Mutations in a nanobody against a Pelagibacter biotin ligase

The target is biotin--[acetyl-CoA-carboxylase] ligase from an unclassified Candidatus Pelagibacter, possibly a single domain of it.

Target sequence: MDTLNINYDKINSTNLEAKNILLAHNVKKAVVTAEEQTSGKGRYGNKWISKKGNLYMSLVFQVKSYYHVKLLQFKILKLLKSVISNLLSEKTQIKVKYPNDILIQNRKVSGILVESINCYSKLYAIVGIGININNSPNTSKWKTIHLNKLLKIKVEPKEIEKKIRNKIKI

Starting nanobody, numbered sequentially along the chain: QVQLVEYGGGSVQAGGYLRLSCVASGSTFGVKVMGWYRQAPGKERELVASIFSNGYANYADSVKGRFTISRDNAKNTVYLQMNSLKPEDTAVYYCAAFKLGGPSQQYWGQGTQVTVSS

All structures and binding changes here are computed predictions, not measurements.

Mutant 1. Introducing F52→T into the binder's CDR2 sharply lowers its predicted affinity. In the starting design, which serves as the reference, F52 rests against the target's L4 and V27. With threonine there, the model cannot place the binder reliably. A small polar side chain probably leaves this hydrophobic patch uncovered.

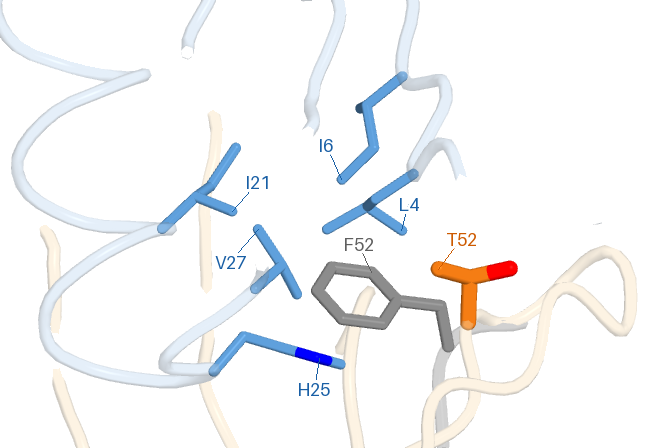
F52→T near target L4, I6, I21, H25 and V27, with the old side chain gray, the new one orange and target residues blue. Here and below, any dashes link polar atoms that lie close in one sampled model; the description keeps to bonds found in a majority of the models.

Mutant 2. N54→P and Y56→T, both in CDR2, are predicted to make the binder less potent than the reference. N54 only grazes target L4 and N5, and proline makes no lasting contact. Y56 covers target D2, T3, L4 and V27 and hydrogen bonds to the D2 backbone, whereas T56 offers only a main-chain bond to target H25. The binder shifts, pulling its F52 off V27. Losing the broad ring is a plausible cause, though the proline may contribute.

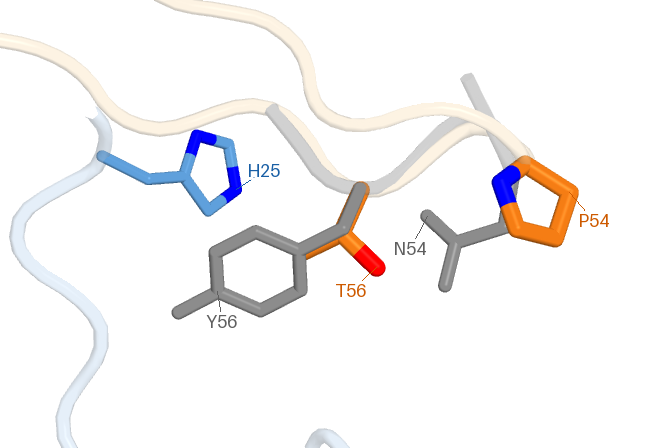
Y56→T and N54→P near target H25, with the old binder laid onto the new pose.

Mutant 3. With Y56→F, the modelled binder grips the target about as well as the reference. Phenylalanine covers the same target residues, D2, T3, L4 and V27, without the hydrogen bond to D2. Elsewhere, binder L100 reaches target H25, and framework Y37 loses its bond to the target's A24 backbone. The ring appears to matter more than its hydroxyl. The reference keeps tyrosine.

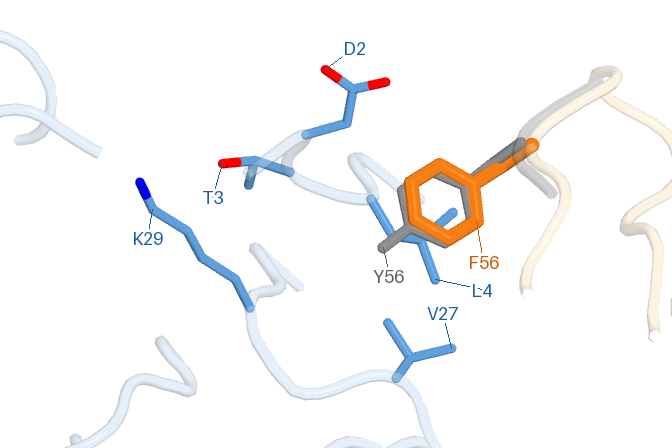
Y56→F beside target D2, T3, L4, V27 and K29.

Mutant 4. With F52→V, binding is expected to decrease relative to the reference. Valine touches target L4 and H25 but not V27. New contacts from binder F98 to target A24 and from the binder's G101 backbone to target E17 do not compensate. Valine is shaped much like threonine yet costs less, suggesting that nonpolar character helps here but cannot replace the ring's reach.

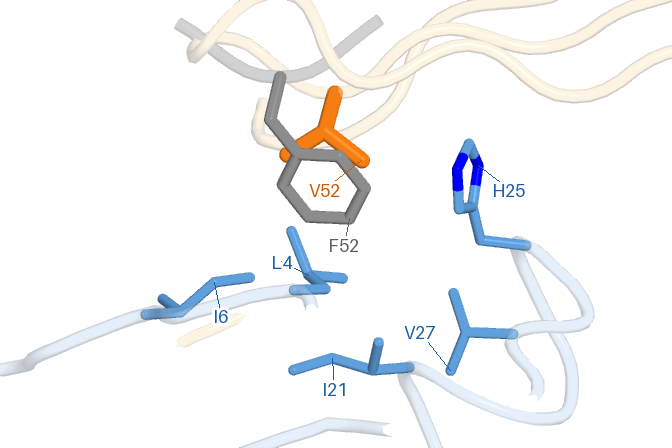
F52→V among target L4, I6, I21, H25 and V27.

Mutant 5. The mutant carrying T28→I in CDR1 and Y56→A underperforms the reference in predicted binding. Position 28 stays off the target with either side chain. Alanine gives up the tyrosine's contacts and merely brushes target L4 and H25. The binder shifts, its S50 bonding to H25 and its F52 trading target V27 for I21. As in mutant 2, a small residue at 56 accompanies a displaced pose, which suggests that the ring helps seat CDR2.

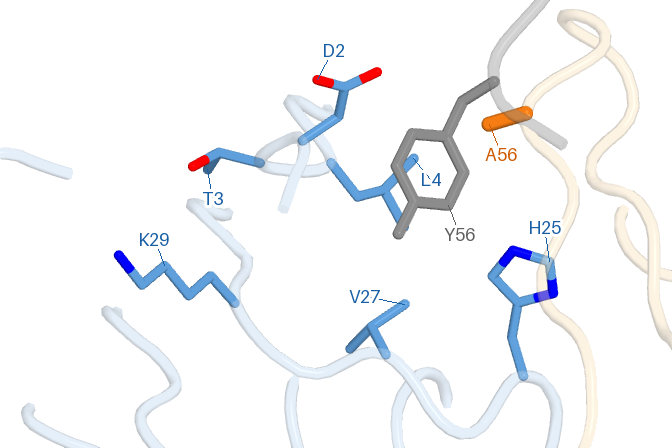
Y56→A near target D2, T3, L4, H25 and V27.

Mutant 6. With F52→Y and Y56→M, predicted binding comes out far weaker than for the reference. No dependable complex emerges, so the new contacts cannot be read. Both rings that share target L4 and V27 change at once, one gaining a hydroxyl and the other giving way to a flexible chain. The loss cannot be assigned to either mutation alone.

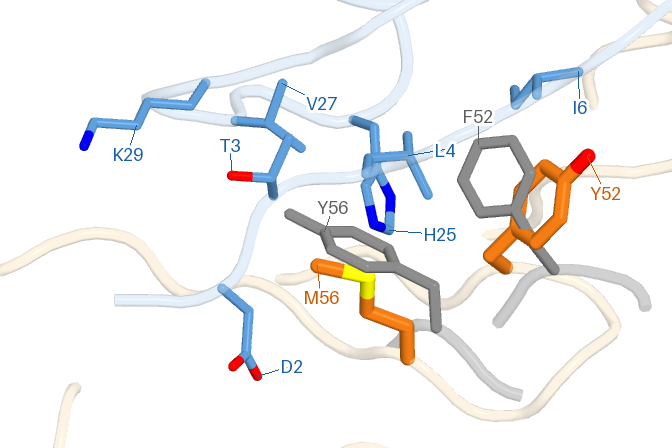
F52→Y and Y56→M near target D2, T3, L4, I6, H25 and V27.

Mutant 7. Introducing F52→L with G101→L in CDR3 greatly lowers the predicted affinity, and the binder's position becomes uncertain. Leucine at 52 removes the ring from target L4 and V27. In the reference, G101 lies at the fringe of target Y8, K10, I11 and E17, where a bulky side chain could crowd the surface or restrict the loop's bend. Either mutation could be responsible.

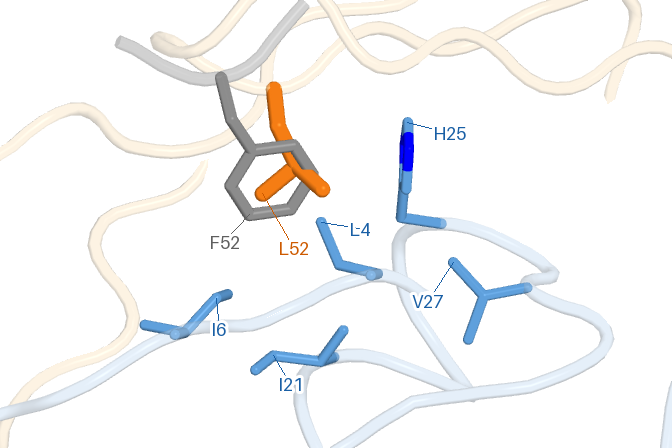
F52→L among target L4, I6, I21, H25 and V27.

Mutant 8. F52→L together with F98→W in CDR3 is expected to leave the binder less potent than the reference. Like valine, L52 touches target L4 and H25 and misses V27. W98 lies against target A24, whereas F98 meets H25. Binder L100 gains target N20 and I21, but binder V33, Y37 and Y56 each give up contact. Since leucine at 52 allows a defined complex here, G101→L probably contributes to the larger loss in mutant 7.

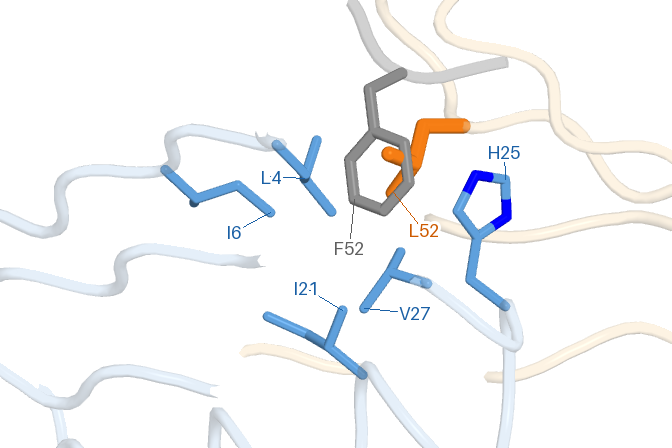
F52→L, from the pair with F98→W, near target L4, I6, I21, H25 and V27.

Mutant 9. With K32→R in CDR1, the binder is predicted to grip the target better. Lysine has no persistent partner, while arginine lies against target I6, in a strand, and hydrogen bonds to the target's N7 backbone. Binder L100 also picks up target H25, although binder Y56 sits less closely on target D2. The charge is unchanged, so the gain likely comes from arginine's longer reach and its flat, hydrogen-bonding guanidinium group. This mutant becomes the reference.

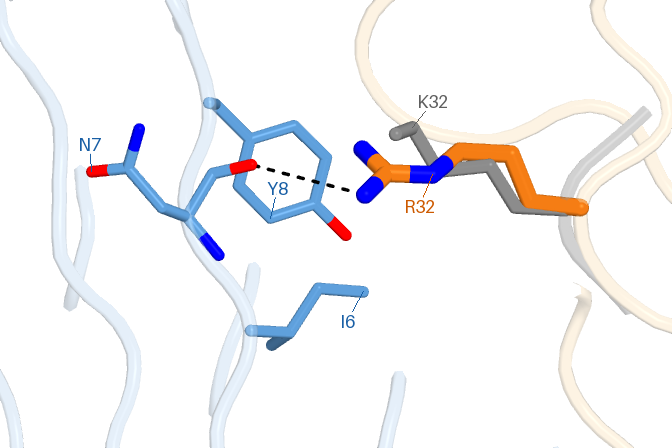
K32→R beside target I6, N7 and Y8.

Mutant 10. Once A57→P is made in CDR2, binding is expected to fall below the new reference. Alanine is clear of the target, and proline only skims target H25. Binder V33 gains target A24, S50 bonds to H25, and F52 moves from target V27 to I21. Meanwhile, binder R32 loses its hold on target I6 and N7. Proline's rigid backbone may reseat the loop at the expense of those arginine contacts.

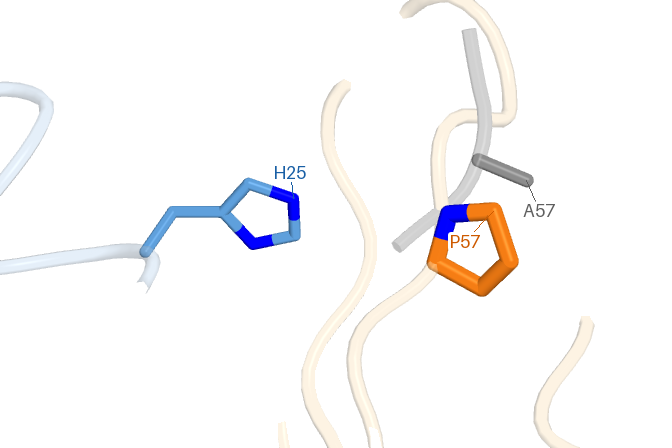
A57→P near target H25.

Mutant 11. The predicted binding of the N54→R mutant falls far short of the reference. With R32 in place, binder N54 hydrogen bonds to the backbone of target N5, on the strand that also carries L4 and I6. Arginine loses that bond and only grazes N5. A short amide probably suits this backbone better than a long charged chain, though the lost bond may not explain so large a drop.

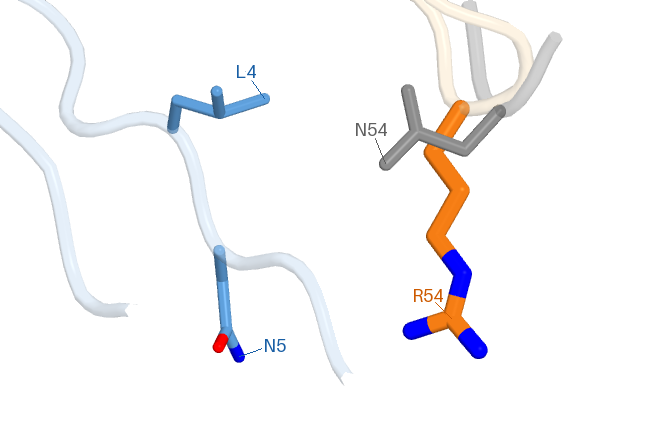
N54→R beside target L4 and N5.

Mutant 12. With Y56→F, A57→P and, in CDR3, P103→A, predicted binding comes out stronger than for the reference. F56 loses the hydroxyl bond to target D2 but covers D2, T3, L4 and V27, and its backbone bonds to target H25. P57 skims H25, and position 103 remains out of contact. Much of mutant 10's rearrangement returns, with binder V33 on target A24, S50 bonded to H25 and F52 off V27. This time binder R32, leaving target I6 and N7, settles against Y8. Y56→F was neutral on the starting design, A57→P alone was unfavorable, and P103→A is untested alone, so the gain belongs to the combination. All three carry forward into the reference.

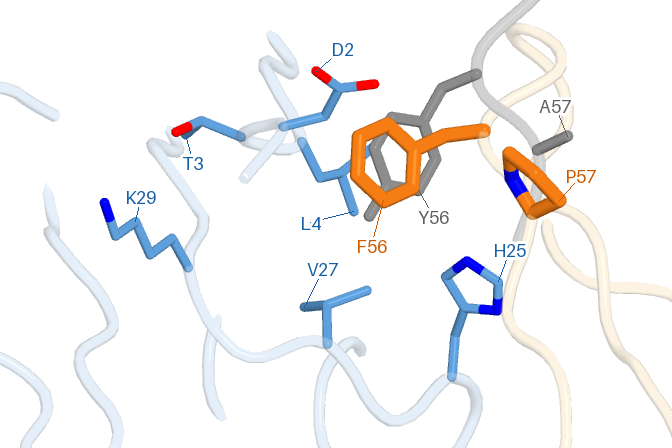
Y56→F and A57→P near target D2, T3, L4, H25 and V27.

Mutant 13. Introducing R32→K and V33→Y in CDR1 with G102→D in CDR3 steeply lowers the predicted affinity, leaving no trustworthy binding geometry. In the reference, R32 meets target Y8, V33 fits against target A24 and H25, and the G102 backbone bonds to E17 and N20 on the target's helix. Tyrosine may be too large for valine's space, and aspartate would bring a negative charge near E17. These possibilities cannot be separated from the loss of arginine.

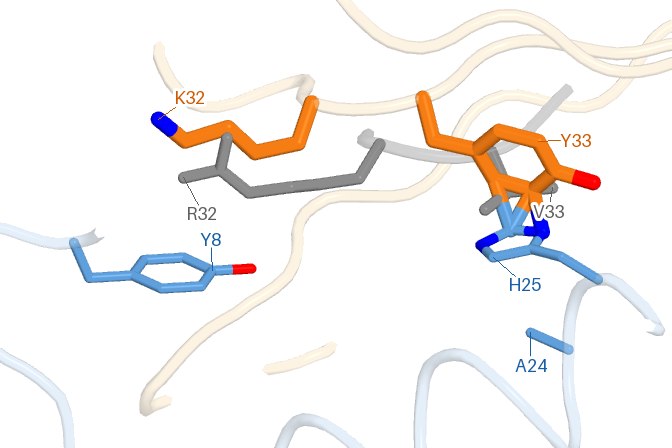
R32→K and V33→Y near target Y8, A24 and H25.

Mutant 14. F52→Y with S104→L in CDR3 is predicted to make the binder more potent than the reference. Y52 keeps the phenylalanine's contacts with target L4, I6 and H25, though not I21. Serine at 104 touches target N20, and leucine extends along the helix to L23 as well. The binder's G102 backbone loses its bond to target E17. Added hydrophobic contact at L23 is a plausible source of the gain, but neither mutation is isolated. Tyrosine at 52 is evidently acceptable in this setting, unlike in mutant 6's combination. Both mutations enter the reference.

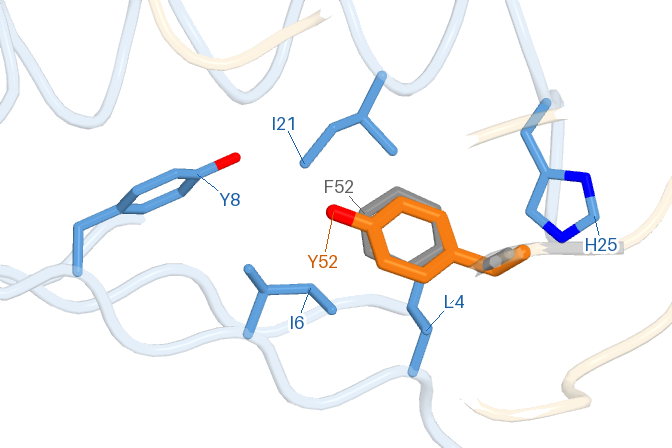
F52→Y among target L4, I6, Y8, I21 and H25.

Mutant 15. With R32→I and F98→L, the modelled binder grips the target far worse than the reference and finds no well-defined position. Binder R32 otherwise lies against target Y8, and F98 against target A24. Each replacement swaps a flat group for a smaller branched one, which may loosen both the strand and helix contacts. Their separate costs are unknown.

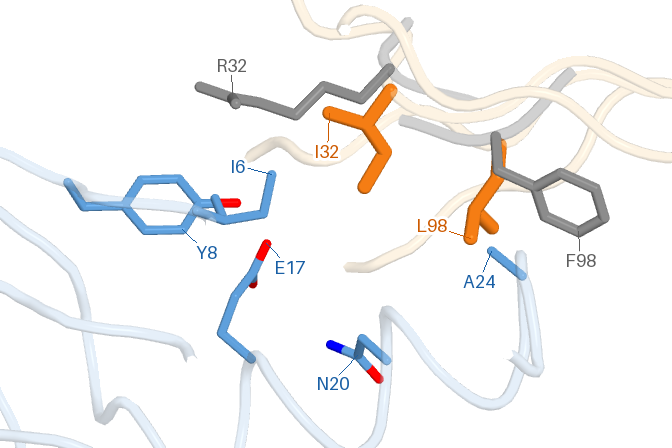
R32→I and F98→L, laid onto the earlier pose, near target I6, Y8, E17, N20 and A24.

Mutant 16. With Q106→K in CDR3, binding is expected to stay level with the reference. Neither side chain engages the target, so the added charge presumably faces solvent. Glutamine is retained.

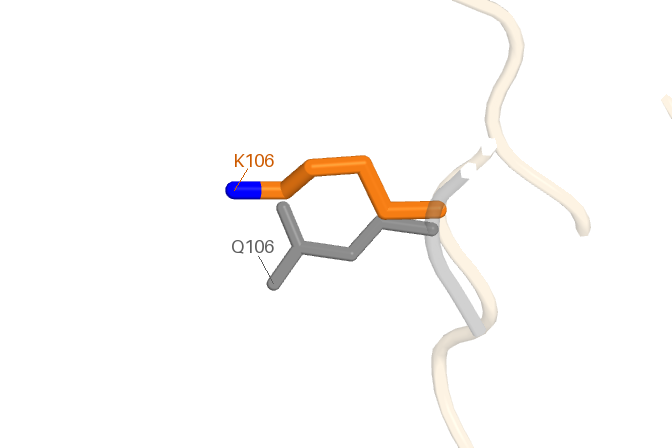
Q106→K, with no target residue close enough to be drawn.

The best design overall is mutant 14, which carries K32→R, F52→Y, Y56→F, A57→P, P103→A and S104→L. Its interface is modelled with confidence, and its predicted binding is far stronger than the starting design's.

Final sequence: QVQLVEYGGGSVQAGGYLRLSCVASGSTFGVRVMGWYRQAPGKERELVASIYSNGFPNYADSVKGRFTISRDNAKNTVYLQMNSLKPEDTAVYYCAAFKLGGALQQYWGQGTQVTVSS

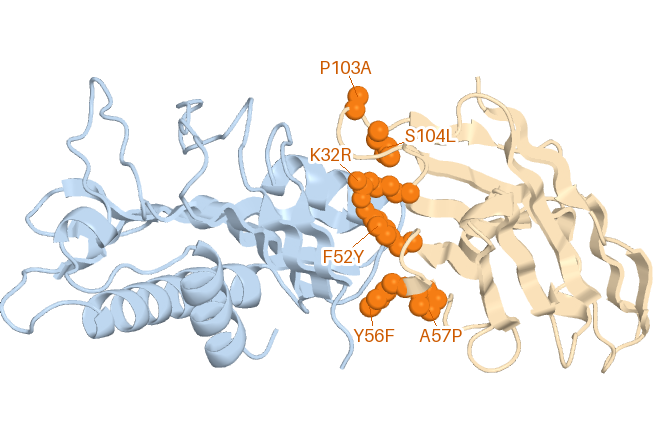
The final complex, with the target pale blue, the binder pale orange and side chains that differ from the start as orange spheres.

For this target, the predictions favor two aromatic rings in CDR2. Phenylalanine or tyrosine at binder position 52 covers target L4, I6 and H25, and either ring at 56 covers D2, T3, L4 and V27. Nearby, binder S50 and the backbone of 56 hydrogen bond to H25, and asparagine is preferred over arginine at 54. In CDR1, arginine at 32 reaches the target's strand, ending against Y8, while compact V33 fits against A24 and H25.

Along the target's helix, the favored design uses hydrophobic CDR3 side chains: F98 on A24, L100 on N20 and I21, and L104 on N20 and L23. Binder glycines 101 and 102 lend their backbones to bonds with target E17 and N20.

The predictions disfavor small or aliphatic residues at 52 and 56, and proline at 57 without its accompanying mutations. Bulk at 33 or 101, an acid at 102, isoleucine at 32 and replacements for F98 also warrant caution, although each appears only alongside other mutations.